# Reshaping a minibinder against cytosine deaminase

The target is cytosine deaminase: MANIHNAYQEALQGYQEGGIPIGSILVDGSGQIIGRGHNQRIQRGSATLHAEISALEDAGRLKASVYRDCTLYTTLSPCSMCTGAILLYKIPRVVVGENINFLGSEDLLRSQGVEVTVVDDEECKELMSKFIRERPEEWNEDIGE

The starting binder is: QSLKELAKGGQKIPRKYKKELKKADAALEAASKAMFRLWKAAEGDKELENEAINTRLDLFDQINTVEDLIAN

All structures and outcomes described here are computed predictions, and none has been measured in an experiment.

## Helix 3 and the target's glutamines

The first design changes the binder by L57K, and the predicted effect is negative. Leu57, on helix 3, rests against the target's Leu12, Gln13 and Gln16. Lysine hydrogen-bonds to both glutamines but leaves Leu12, and the binder's Asp61 loses its hydrogen bond to target Gln9. The new polar contacts probably fail to repay the lost nonpolar packing, so the starting binder remains the current lead.

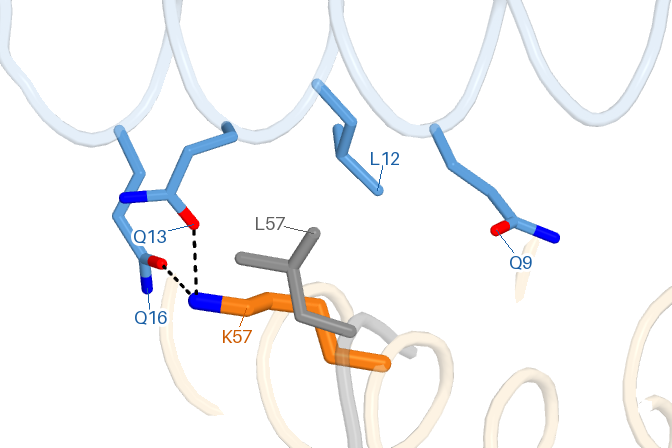
L57K near target Gln9, Leu12, Gln13 and Gln16, with the old side chain in gray, the new one in orange and target residues in blue. Here and below, any dashes link polar atoms that lie close in one sampled model; some don't hold up in repeat predictions, and the text doesn't count them.

K40R+F60Y also has a negative predicted effect. On helix 2, Lys40 only grazes target Glu126, whereas arginine forms a salt bridge with it. Tyr60 keeps the phenylalanine's packing against target Tyr8 and Gln9, adds Leu12 and hydrogen-bonds to Glu123, while the bond from binder Asp61 to Gln9 disappears again. These mostly added contacts do not explain the setback, and neither change can be blamed alone.

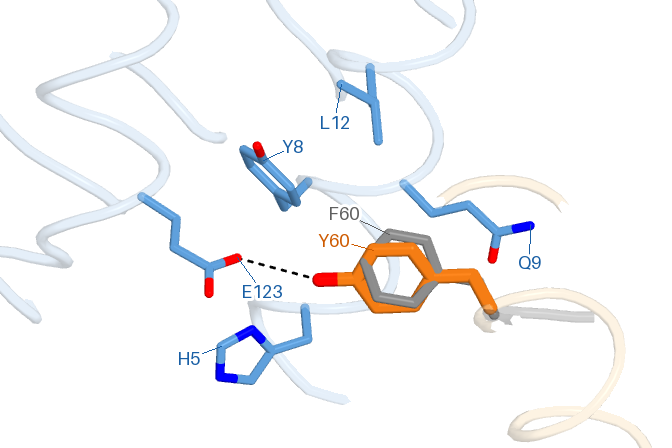
F60Y among target His5, Tyr8, Gln9, Leu12 and Glu123.

For N64Y, further along helix 3, the prediction is negative. Asn64 hydrogen-bonds to target Gln9, while tyrosine merely brushes target Asn6. The larger side chain seems to give up a useful polar contact without finding a surface for its ring.

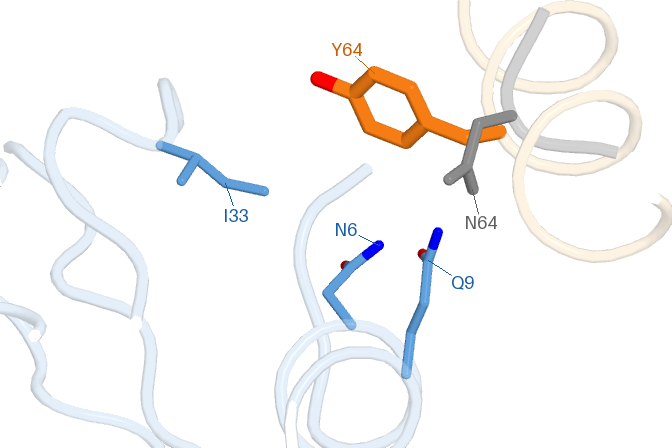
N64Y with target Asn6, Gln9 and Ile33.

The next design carries F60N, with a strongly negative predicted effect. Phe60 lies against the target's Tyr8 and Gln9, but with asparagine there, the binder cannot be placed reliably on the target. This suggests that the broad nonpolar ring is an anchor that a small amide cannot replace.

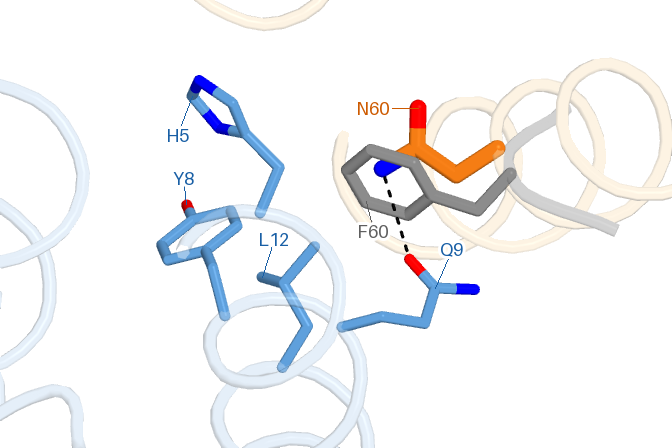
F60N with target His5, Tyr8, Gln9 and Leu12.

D61R has a positive predicted effect and becomes the current lead. Asp61 hydrogen-bonds to target Gln9, yet arginine makes no lasting contact with the target, so the contacts do not account for the gain. The target is acidic overall, and one possibility is that replacing a negative charge with a positive one helps at longer range.

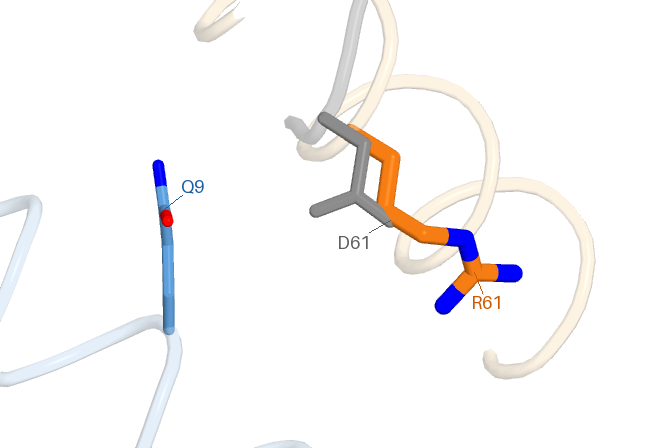
D61R beside target Gln9.

## The acidic patch at target Glu123 and Glu126

With F36H+R56K, the predicted effect is positive, and both changes join the current lead. On helix 2, Phe36 lies against target Glu123 and Glu126; histidine stays against Glu123 and hydrogen-bonds to Glu126. On helix 3, Lys56 retains the arginine's salt bridge to Glu123 and its packing against target Leu12, but drops the hydrogen bond to target Tyr8. The binder's Trp39 also gains contact with target Tyr15. A polar ring plausibly suits these carboxylates better than a purely nonpolar one, although the credit cannot be divided between the changes.

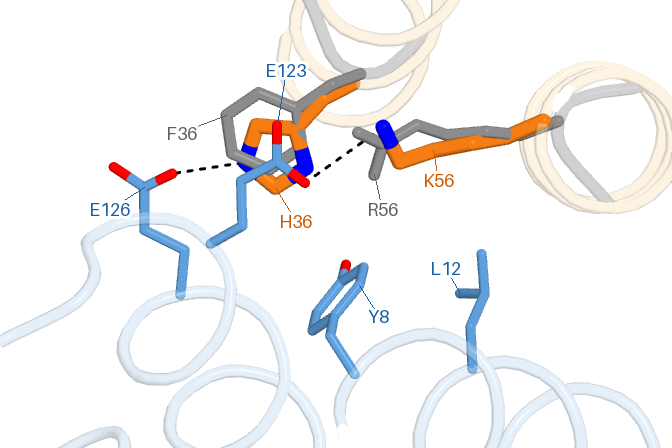
F36H+R56K with target Tyr8, Leu12, Glu123 and Glu126.

H36S turns the prediction strongly negative. Serine hydrogen-bonds to target Glu123, but the histidine's packing there and its bond to Glu126 are gone, and binder Trp39 loses touch with Glu126 too. Polarity alone appears insufficient at this position. The ring may be needed to fill space and to keep its neighbours seated.

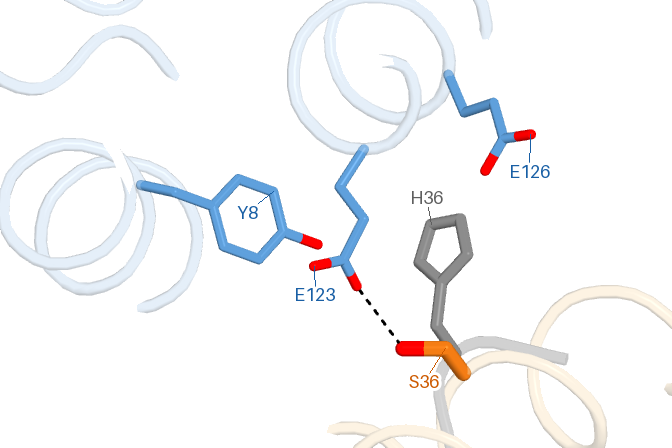
H36S with target Tyr8, Glu123 and Glu126.

## The surface around target Leu12 and Gln16

The predicted effect of N50V is neutral, and the change is not kept. Although Asn50 hydrogen-bonds to target Gln16 in the starting complex, it hardly reaches that residue in the current lead. Valine makes no consistent contact, so there seems to be little to lose or gain in this exchange.

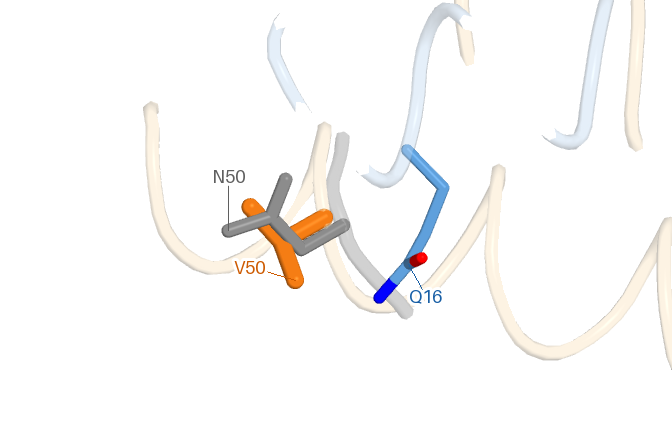
N50V beside target Gln16.

I53V comes out positive in the prediction and is carried into the current lead. Valine sits against the same target residues as isoleucine: Leu12, Tyr15 and Gln16. Both side chains are branched and nonpolar, with valine shorter by a carbon. It may let helix 3 settle more comfortably, but the unchanged contacts leave the cause open.

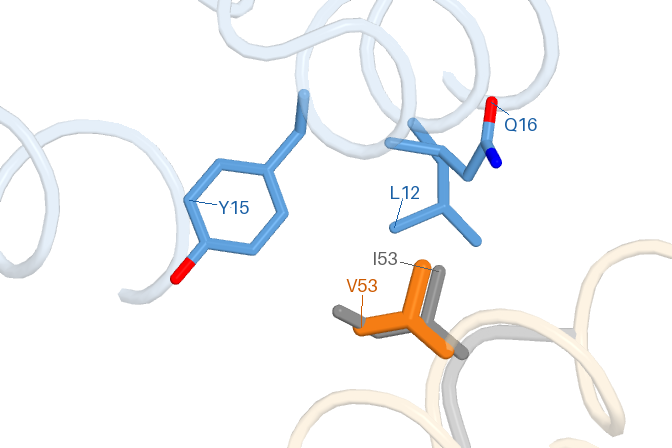
I53V with target Leu12, Tyr15 and Gln16.

A strongly negative predicted effect follows K56F. In the current lead, Lys56 lays its hydrocarbon chain against target Tyr8 and Leu12 and pairs its charged tip with Glu123. The phenylalanine design yields no dependable bound arrangement. A rigid, uncharged ring cannot make that salt bridge and may also be too wide for the space.

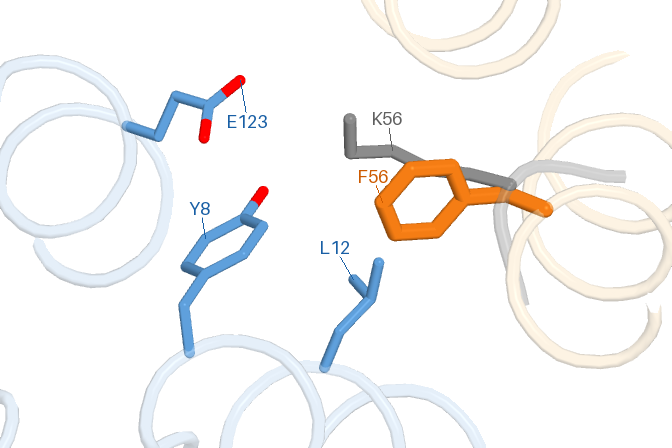
K56F with target Tyr8, Leu12 and Glu123.

## The edges of the interface and the loop

N64E is neutral in the prediction, leaving the current lead as it is. Glutamate preserves the asparagine's hydrogen bond to target Gln9 and adds a salt bridge to the target's Arg36. Taken with the tyrosine result, this suggests that the Gln9 bond is what matters here. An exposed salt bridge often adds little, because both charges are already well served by water.

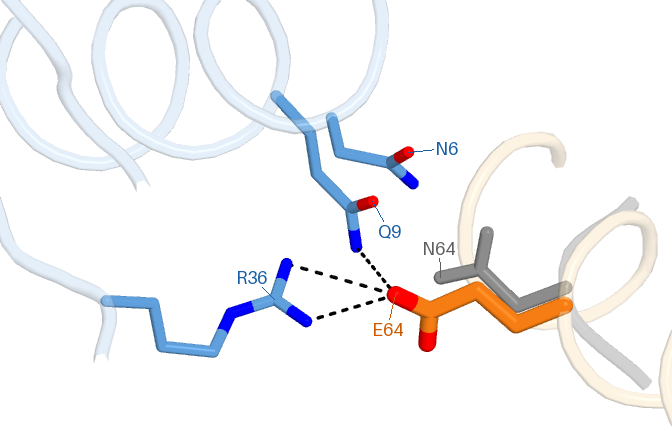
N64E with target Asn6, Gln9 and Arg36.

For H36Y+E43F, the predicted effect is strongly negative. The design replaces His36, which engages target Glu123 and Glu126, and the loop residue Glu43, which leans on target Lys130 and forms a salt bridge with Arg133. No trustworthy placement of the binder emerges. Crowding by tyrosine or loss of the loop's charge could each contribute, and this design cannot separate them.

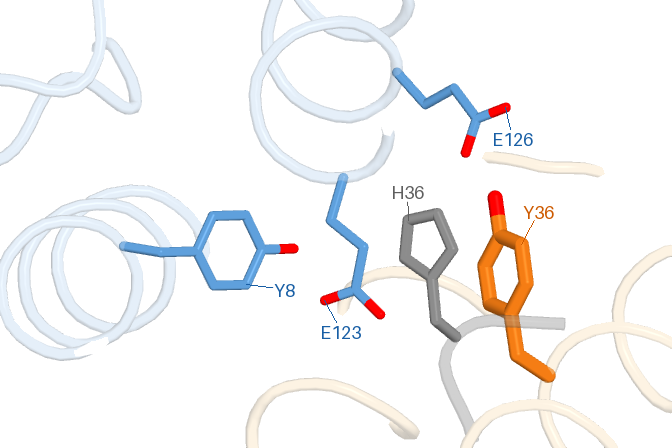
H36Y laid onto the earlier design's pose, with target Tyr8, Glu123 and Glu126.

D68E leaves the prediction essentially unchanged and is not adopted. Near the end of helix 3, neither aspartate nor glutamate holds a steady contact with the target. Lengthening the side chain while keeping its charge apparently matters little there.

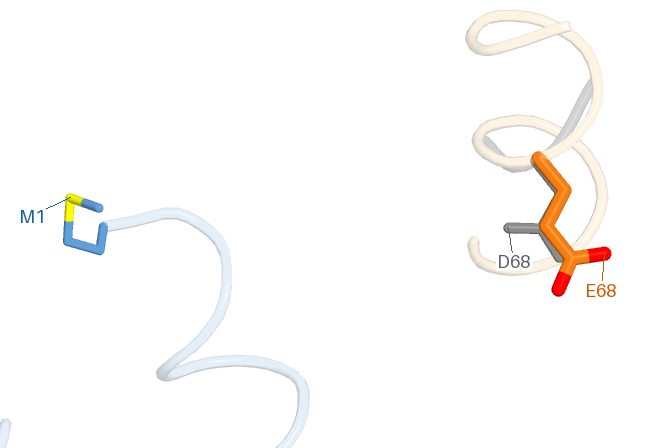
D68E with target Met1.

With K46N, the predicted effect is again neutral, so the current lead keeps its lysine. At the start of helix 3, Lys46 forms a salt bridge with target Glu134 but also sits near the like charge of target Lys130. Asparagine engages neither. Removing an attraction and a repulsion together may roughly cancel out.

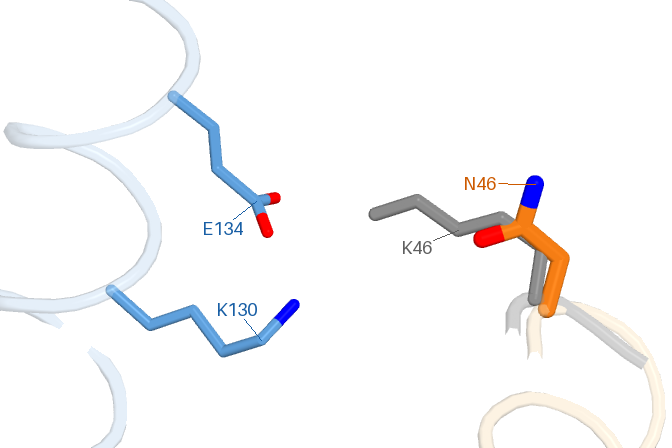
K46N with target Lys130 and Glu134.

Combining E43M+F60Y gives a strongly negative predicted effect. Methionine loses the glutamate's contacts with target Lys130 and Arg133. Tyr60 covers target Tyr8, Gln9 and Leu12 just as Phe60 now does, and binder Lys56 gains a hydrogen bond to Tyr8. The missing loop salt bridge is a plausible cause, but F60Y also appears in an earlier unfavorable design and may share the blame.

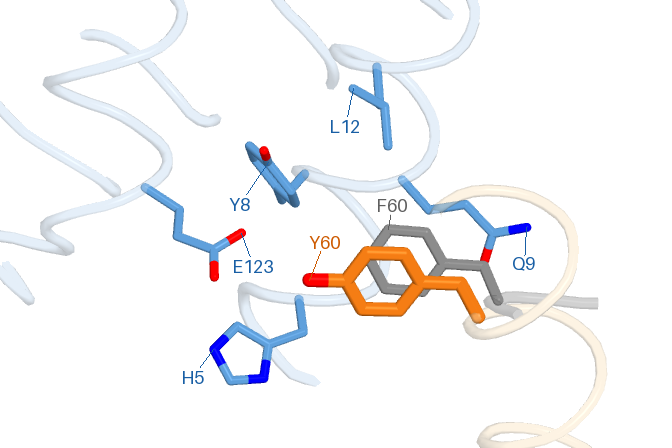
F60Y with target His5, Tyr8, Gln9, Leu12 and Glu123.

The prediction for E43K+F60V is strongly negative as well, with no reliable bound structure to inspect. Lysine puts a positive charge where Glu43 faces the target's basic Lys130 and Arg133, while valine removes the ring that covers target Tyr8, Gln9 and Leu12. Repulsion, lost packing or both could be responsible.

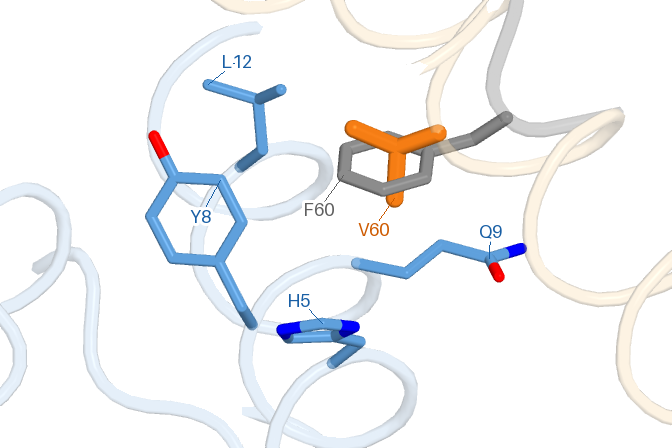
F60V with target His5, Tyr8, Gln9 and Leu12.

## The centre, where helices 2 and 3 meet the target

K33N+W39E produces a strongly negative predicted effect. Lys33 only skims target Glu123, whereas Trp39 nestles among the target's Tyr15, Glu126, Leu127 and Lys130. After the changes, the binder's position is too uncertain to read contacts from. Exchanging a large aromatic ring for an acid beside Glu126 is the likelier cause, though it is not tested alone.

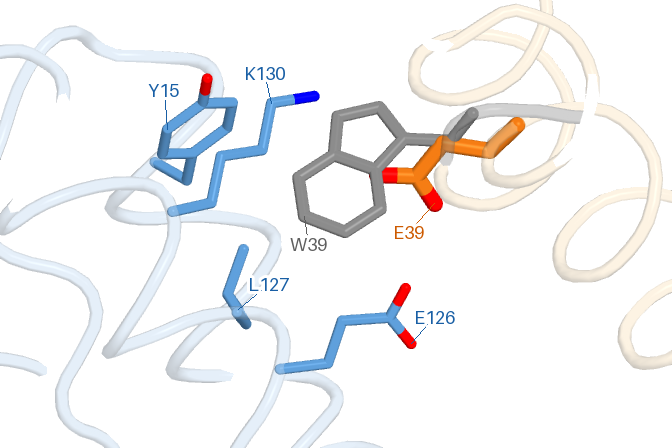
W39E with target Tyr15, Glu126, Leu127 and Lys130.

For K56M, the predicted effect is negative. Methionine keeps the lysine's contact with target Leu12 but loses the packing against Tyr8 and the salt bridge to Glu123. The setback is milder than with phenylalanine, which fits a site that accepts a slender, flexible chain and prefers one with a positive tip.

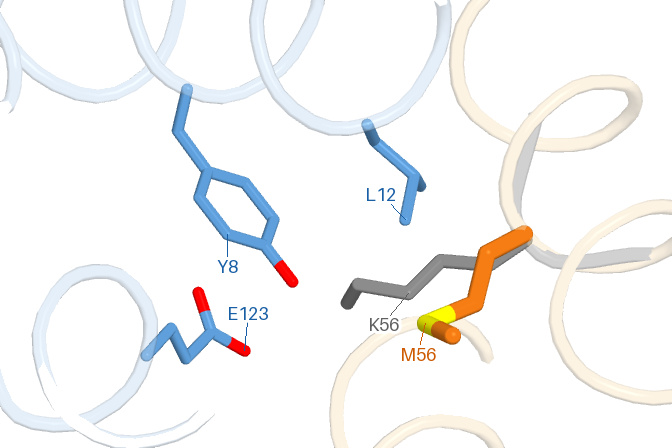
K56M with target Tyr8, Leu12 and Glu123.

## The whole interface

The best design carries F36H+I53V+R56K+D61R, and relative to the starting binder the combined predicted effect is strongly positive.

Its sequence is: QSLKELAKGGQKIPRKYKKELKKADAALEAASKAMHRLWKAAEGDKELENEAVNTKLDLFRQINTVEDLIAN

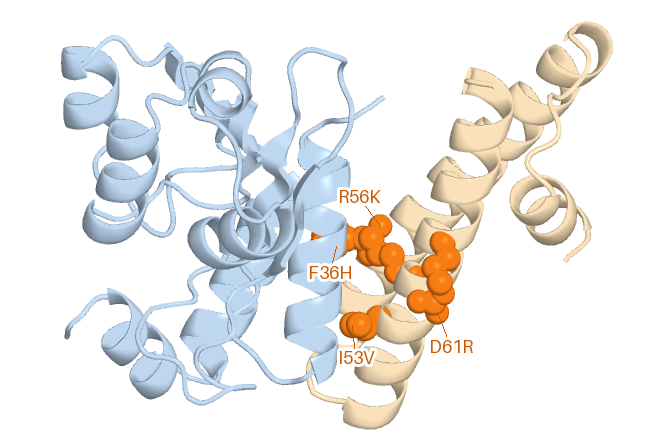
The whole final complex, with the target in pale blue, the binder in pale orange and the side chains that differ from the start as orange spheres.

Against this target, the predictions favor a nonpolar stripe along binder helix 3. Val53, Leu57 and Phe60 together cover the target's Tyr8, Gln9, Leu12, Gln13, Tyr15 and Gln16. Position 53 does better with valine than isoleucine, position 57 with leucine than lysine, and position 60 far better with phenylalanine than asparagine. On helix 2, the large ring of Trp39 appears to extend this packing toward target Leu127.

Around that core, the favored polar residues match their partners. Binder position 56 calls for a flexible, positively charged side chain that reaches target Glu123, and position 36 appears to suit a compact ring that can hydrogen-bond to target Glu126. Position 64 does best when it keeps a hydrogen bond to target Gln9. In the final complex, binder Lys40, Glu43 and Glu49 pair with target Glu126, Arg133 and Lys130 respectively, although no design isolates their contributions. Arginine is favored over aspartate at binder position 61 despite having no steady partner, while positions 46, 50 and 68 tolerate the changes tried.

The predictions argue against shrinking the interface rings to small polar side chains, removing the charge at position 56, or trading packing against target Leu12 for hydrogen bonds. Replacing binder Trp39 or Glu43, or putting tyrosine at position 60, also looks risky, though that evidence comes only from paired changes.